The target is the regulatory protein RecX from an Acidobacteriota bacterium, and the starting design is a helical minibinder of 84 residues.

Target sequence: MTADALAMLTRRDYSRAGLRAKLRAKHHLSDDIEDAIDKCTEWGYLDDQRFGRSRLESRLKRRPTGRSDALRDLQRQGLTETMSKVVADEVFEQLGGERGVLNDAFDRWVARQGSPENLAGAKRCFDHLMRRSFPRYLVLEKLSIWLEDFTS

Starting design: SDGEAVKELADFYSENKEAIKEGNLSKKNKKRFARIIKRFAKELAEMADNGEDVDAVVSENLTEEDLLDIETALFDLDEDDEEE

Computed backbone of the complex, before any changes:
Amino acid sequence: MTADALAMLTRRDYSRAGLRAKLRAKHHLSDDIEDAIDKCTEWGYLDDQRFGRSRLESRLKRRPTGRSDALRDLQRQGLTETMSKVVADEVFEQLGGERGVLNDAFDRWVARQGSPENLAGAKRCFDHLMRRSFPRYLVLEKLSIWLEDFTS
Amino acid sequence: SDGEAVKELADFYSENKEAIKEGNLSKKNKKRFARIIKRFAKELAEMADNGEDVDAVVSENLTEEDLLDIETALFDLDEDDEEE
Repeated sequence: MTADALAMLTRRDYSRAGLRAKLRAKHHLSDDIEDAIDKCTEWGYLDDQRFGRSRLESRLKRRPTGRSDALRDLQRQGLTETMSKVVADEVFEQLGGERGVLNDAFDRWVARQGSPENLAGAKRCFDHLMRRSFPRYLVLEKLSIWLEDFTS
Repeated sequence: SDGEAVKELADFYSENKEAIKEGNLSKKNKKRFARIIKRFAKELAEMADNGEDVDAVVSENLTEEDLLDIETALFDLDEDDEEE
């Protein structure tokens, strides 16, 4: 049991819940699974904060999205709500906050679509950033210079 | 900090609800609306930076339906006014 867990951990990182599910799929007994999970955690081979941090960093580098998407993904991976919030706070802070991640998403949009030149373009950008789960107030902050240009 | 900009937006919406829903804001009120939205967005972003509960402050003053009406009106602000 513990040998199987260690072998899997040498190939990749897991959340506690993710490794538990894999070990259950191999038909190991529940008491043996929990013992292996506890030992691997005690030994430092399993760490949900480390797993979550690595996963979220990779996810945001590949595709910038808002904090609410990050929380949903981490909980889907089996992290508790509390641990998901800790991980999200750490990773987003390193990237300049949710605003910093939004700035990256915006810069990528502009690189593909060009800067918005009118309110119709601003709406397309707004809708894109909203679909990436950024908060409305933050997207409006980002696009606020548009509002001045079109209302002065 | 005290939700002043959120309340200002809510007051503007309440006072101009029909014009917002119909897309009939005057040119003067379109300019006021854009400035209020900018302050609203900045205030909420600052509250979030300070760890405050943005959703609680917004929901005390504006429903999601109100916010959707406001969003629709915002992206119609470049509608031409009548010619002189």

Every structure and binding outcome here is a computer prediction, not a measurement.

The binder lays its second and fourth helices against a helical face of RecX. From helix 2, F40 and A41 meet the target's L140, while L44, A45 and A48 gather around the target's Y137, joined by V54 from helix 3. From helix 4, L74 touches the target's L147, and F75 lies against A122, K123 and F126. Salt bridges link the binder's K38 to E148, its D49 to R99, and its E64 and E71 to R136.

The binder's A45, in helix 2, rests its methyl group against the target's Y137. What happens with A45→Q, which puts a longer, polar side chain there? Predicted affinity falls sharply, and the variant has no reliable modelled position on the target. Alanine lets a helix come very close to an aromatic ring, so the likely explanation is that glutamine needs more room than this spot offers.

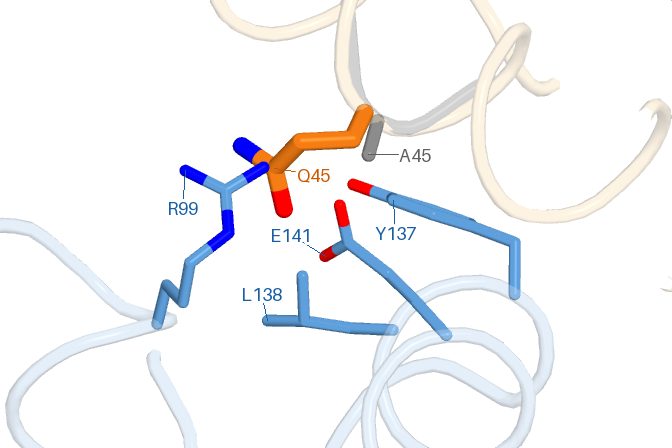
A45→Q laid onto the earlier design's pose near the target's R99, Y137, L138 and E141, with the old side chain gray, the new one orange and target residues blue. In every panel, a dashed line is a polar contact in that particular model; the text goes by what most predictions agree on, which may be fewer bonds.

Next door, the binder's E46 makes no lasting contact with RecX. Does E46→D, which keeps the charge but shortens the side chain, make a difference? Predicted binding stays about the same. The aspartate finds no steady partner either, and although the binder's A34 loses touch with the target's T151, that has little apparent cost. The starting design stays.

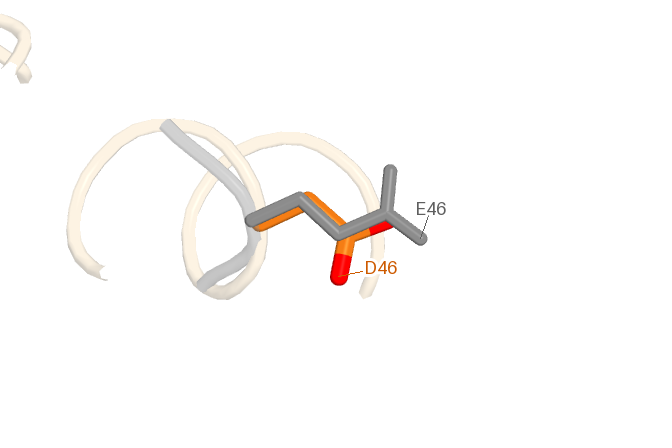
E46→D, with no target residue close enough to be drawn.

K38, also in the binder's helix 2, lies against the target's S144 and forms a salt bridge with E148. How does K38→R compare? The computed affinity is essentially unchanged. Arginine keeps the salt bridge and leans on E148 in place of S144. Either long, positive side chain seems able to serve this acidic partner, and lysine is retained.

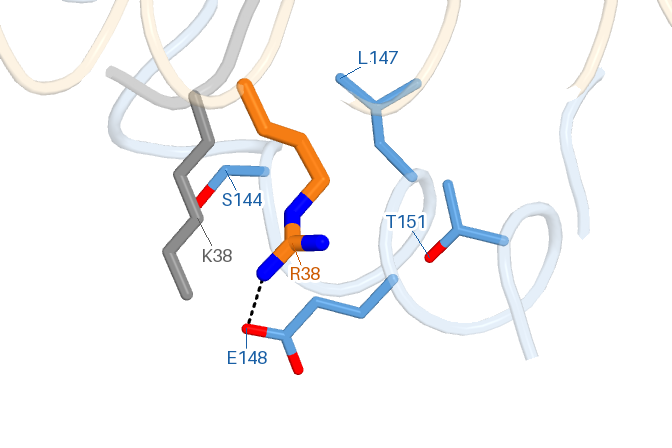
K38→R beside the target's S144, L147, E148 and T151.

Earlier in that helix, the binder's K31 only grazes the target's T151. What does a ring do here, in K31→H? It makes no clear difference to predicted binding. The histidine settles against S152, the target's last residue. Elsewhere, the binder's F75 gains contact with L147 while its A45 loses contact with Y137. These shifts may offset each other, and the change is not kept.

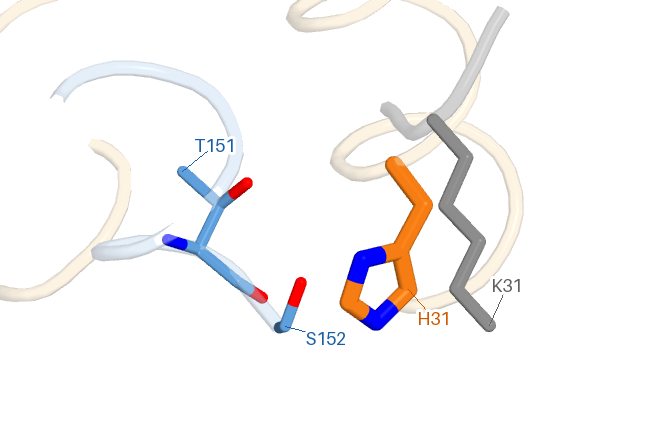
K31→H near the target's T151 and S152.

The binder's V54 reaches from helix 3 to the target's Y137. What follows from V54→L, still hydrophobic but one carbon larger? This variant is predicted to bind more weakly, and its placement on RecX becomes uncertain. Leucine branches farther from the backbone than valine does, so it may crowd the tyrosine or the binder residues around it.

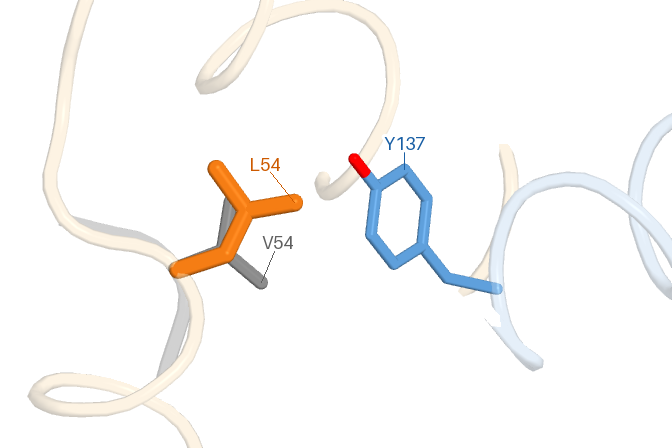
V54→L laid onto the earlier design's pose, with the target's Y137.

The binder's A41 sits against the target's L140 and E141, and its F75 against A122, K123 and F126. What if both grow at once, through A41→M and F75→W? The pair is computed to be strongly unfavorable, and no dependable arrangement of the complex emerges. Added bulk could push either helix away from the target, but this variant cannot tell us whether one change or both are responsible.

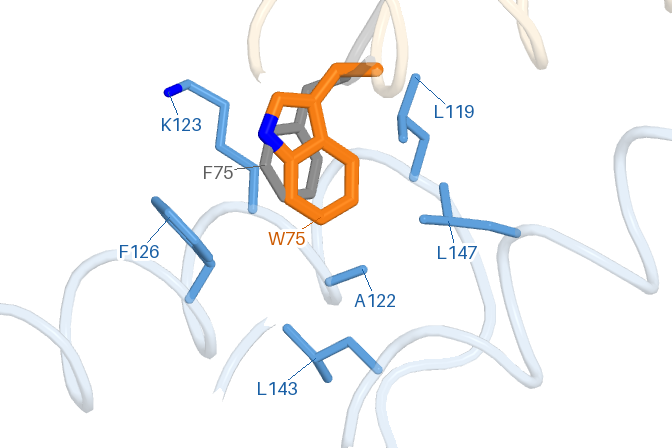
F75→W, one of the two changes, among the target's L119, A122, K123, F126, L143 and L147.

Consider the binder's A41 on its own, still touching L140 and the acidic E141. How does A41→K fare, with its long, positive side chain? Predicted affinity drops steeply, leaving no trustworthy picture of the bound state. Lysine could in principle pair with E141, but it must first fit. A shortage of space would explain this result and agree with the methionine variant, although lysine also brings a charge close to the greasy L140.

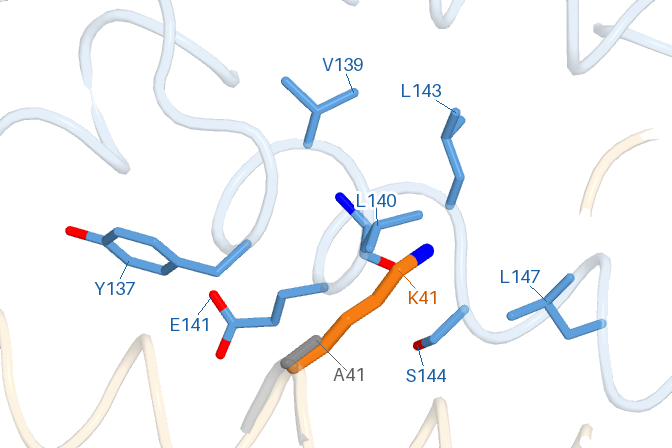
A41→K laid onto the earlier design's pose, with the target's Y137, V139, L140, E141, L143, S144 and L147.

One helical turn along, the binder's L44 touches the target's Y137. What comes of L44→M, which trades a branched side chain for an unbranched one of similar size? The change is predicted to improve binding. Methionine keeps the contact with Y137, and its flexibility and polarizable sulfur may suit the ring better. Farther away, the binder's K31 gains a hydrogen bond to the backbone of S152 and its K38 reaches L147, while A34 loses T151, so a small resettling of the helix may contribute. This variant becomes the best design so far, and M44 is carried forward.

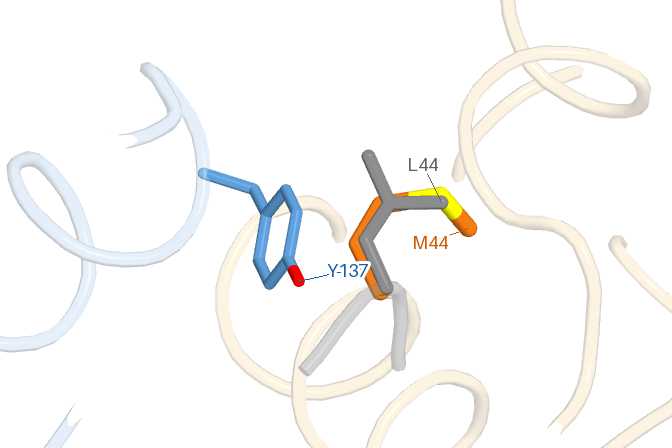
L44→M beside the target's Y137.

In helix 4, the binder's E71 lies against the target's F126 and forms a salt bridge with R136, but it is also near the like-charged D127. Which neighbor matters more when E71→K reverses the charge? Binding is predicted to be far weaker than for the best design so far, and the model cannot place the variant with confidence. Losing the bridge and bringing a positive charge toward R136 probably outweighs any attraction to D127.

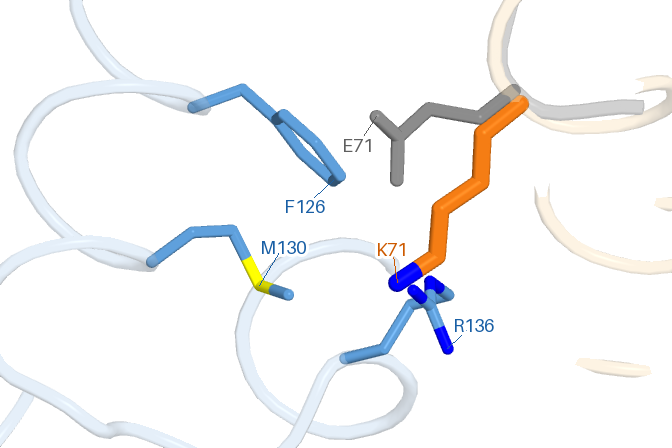
E71→K laid onto the earlier design's pose, with the target's F126, M130 and R136.

The binder's F75 now touches the target's L119 as well as A122, K123 and F126. What is the effect of F75→L, a smaller hydrophobic residue without a ring? It is predicted to impair binding severely, with no well-defined complex. Leucine probably cannot cover this patch or meet F126 as phenylalanine does. The earlier tryptophan came with a second change, so whether a larger ring could fit remains open.

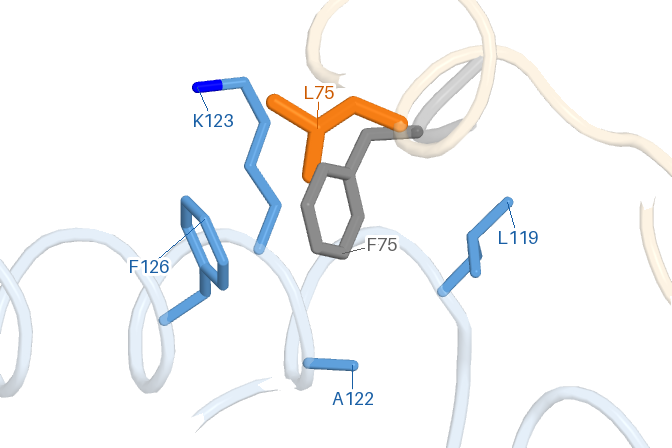
F75→L laid onto the earlier design's pose, with the target's L119, A122, K123 and F126.

At the far end of helix 2, the binder's D49 forms a salt bridge with the target's R99. Aromatic rings can also associate with arginine, so what does D49→Y do? Predicted affinity falls. The tyrosine only brushes R99, and the salt bridge is gone. Other contacts shuffle too: the binder's A34 gains T151 and F75 gains L147, while K31, R35 and I37 lose contacts near the target's C-terminus. The missing charge pair is the simplest explanation.

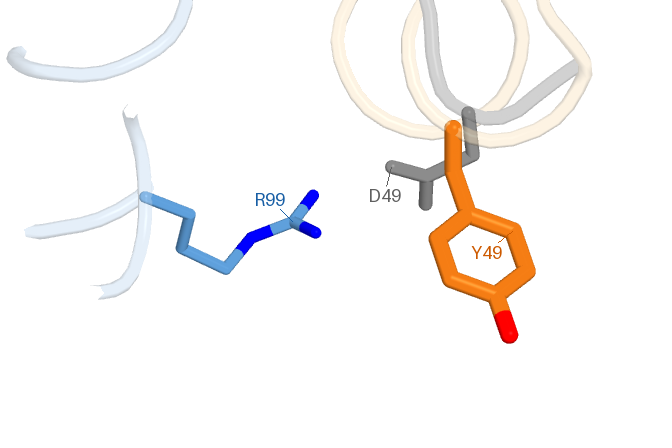
D49→Y next to the target's R99.

The binder's L74, in helix 4, meets the target's L147, leucine against leucine. How does the interface respond to the larger, aromatic side chain of L74→F? The computed effect is heavily unfavorable, and the binder no longer has a convincing position on RecX. Both residues are hydrophobic, so shape is the likely issue: a rigid, flat ring may not fit where leucine does.

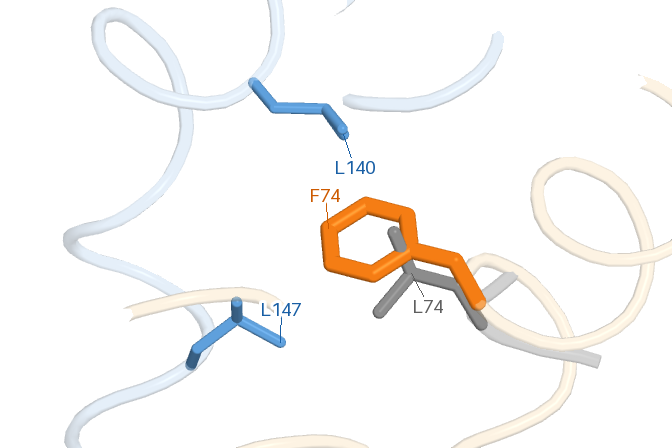
L74→F near the target's L140 and L147.

The binder's F40, in helix 2, lies against the target's L140. What happens when F40→R replaces its ring with a long, charged side chain? The variant is predicted to bind much more weakly, and how it would sit is unresolved. Arginine is a poor partner for leucine and may be repelled by the target's nearby R136. Removing the phenylalanine could also loosen the binder's own core.

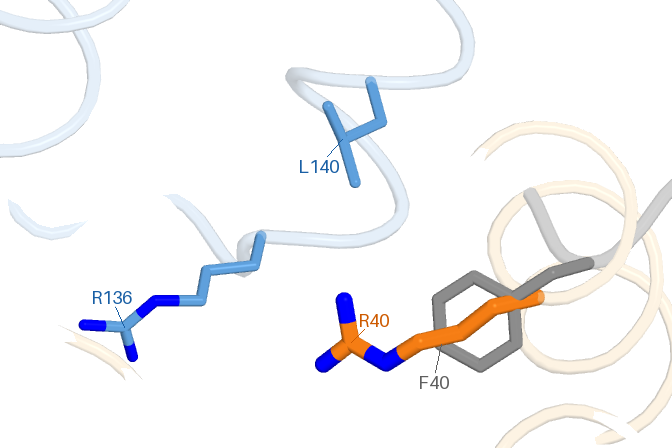
F40→R with the target's R136 and L140.

Late in helix 4, the binder's L77 touches the target's F150 in the best design so far. Where does L77→E lead, with an acid in place of a hydrophobic residue? Predicted affinity rises. The glutamate takes up different partners, lying against the target's L119 and hydrogen bonding to the backbone of A120. A carboxylate can accept a bond from a backbone NH, which leucine's side chain cannot, and that may explain the gain.

The rest of the interface adjusts as well. The binder's I37 moves from L147 to L140, K38 picks up S144 and F75 picks up L147, while K31 and R35 lose their contacts with S152 and T151. E77 joins M44 in the best design so far.

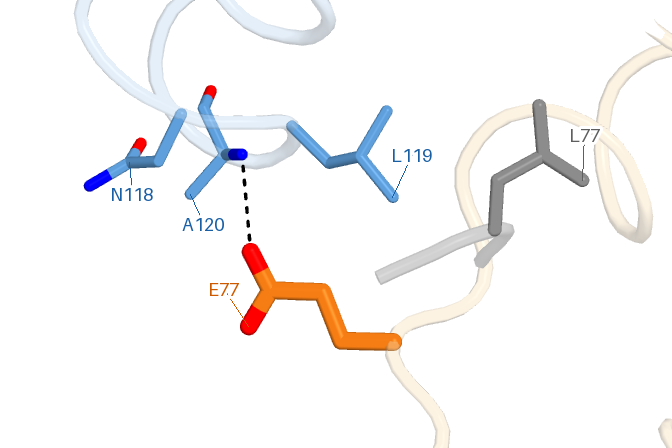
L77→E with the old binder laid onto the new pose, near the target's N118, L119 and A120.

Back in helix 2, the binder's A34 touches the target's T151, while its K42 has no steady partner on RecX. What do A34→V and K42→T do together? The combination is computed to be favorable. V34 contacts L147 and F150 as well as T151, whereas T42 remains out of steady contact. The binder's L25 and K30 also reach F150, and its K31 meets T151. Valine plausibly fills spare room on this largely hydrophobic patch, but neither change is tested alone, so the credit cannot be assigned. Both are carried forward.

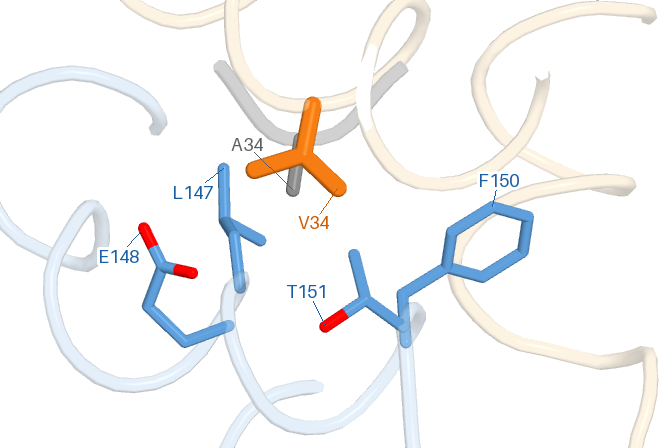
A34→V, one of the two changes, with the target's L147, E148, F150 and T151.

The binder's D49 still forms its salt bridge with the target's R99. Does the extra carbon of D49→E matter? Predicted affinity holds about level with the best design so far. Glutamate makes the same bridge, and set beside the tyrosine result, this suggests that charge counts for more here than exact length. Aspartate stays.

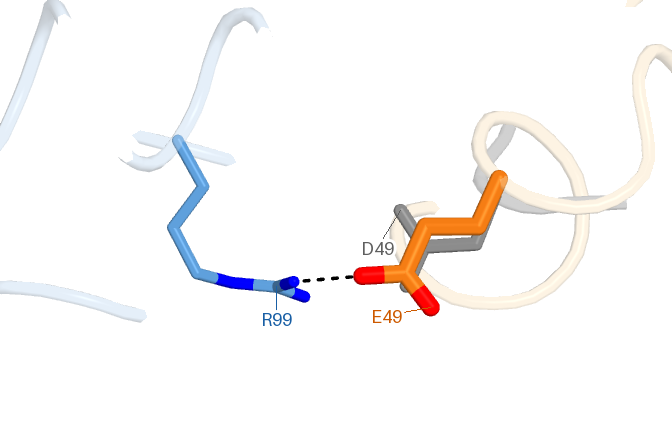
D49→E next to the target's R99.

The binder's E46 remains without a steady target contact. What does E46→D do now that M44, E77, V34 and T42 are present? Once again, computed binding hardly moves. This time the aspartate lies near the target's like-charged E141, but any repulsion appears too small to matter, and the change is not adopted.

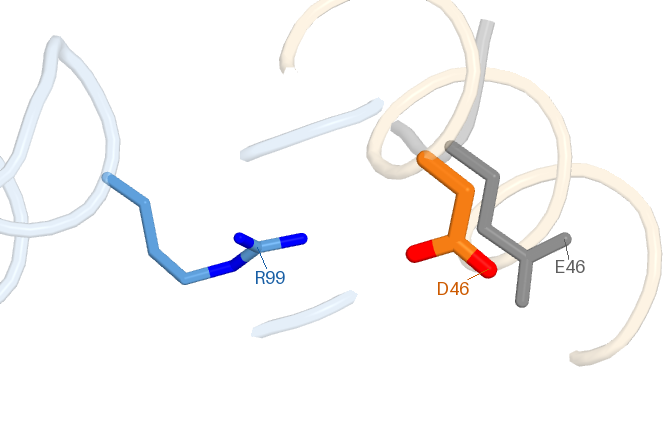
E46→D with the target's R99.

The best design overall carries A34→V, K42→T, L44→M and L77→E, and it is predicted to bind far more tightly than the starting design, with a confidently modelled interface.

Final design: SDGEAVKELADFYSENKEAIKEGNLSKKNKKRFVRIIKRFATEMAEMADNGEDVDAVVSENLTEEDLLDIETALFDEDEDDEEE

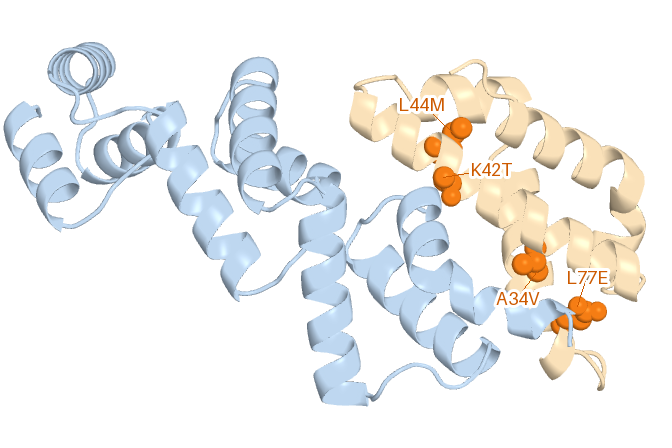
The whole final complex, with the target pale blue, the binder pale orange and the side chains that differ from the start as orange spheres.

What, then, does RecX want from a binder? The predictions favor a close fit around the target's Y137, L140 and E141: alanine at binder positions 41 and 45, valine at 54, phenylalanine at 40 and a flexible methionine at 44. On helix 4 they favor leucine at 74 against L147, and phenylalanine at 75 across the patch around F126. Valine at 34, favored together with threonine at 42, extends the hydrophobic contact over the target's L147, F150 and T151.

Around these contacts, the predictions favor matched charges: an acid at binder position 71 for R136, either acid at 49 for R99, and lysine or arginine at 38 for E148. Glutamate is preferred to leucine at 77, although its backbone hydrogen bond is not among the final design's steady contacts. Positions 31 and 46 tolerate the changes tried. What the predictions disfavor is added bulk at 41, 45, 54 or 74, replacing the ring at 40 with arginine or at 75 with leucine, and giving up the acids that face the target's arginines.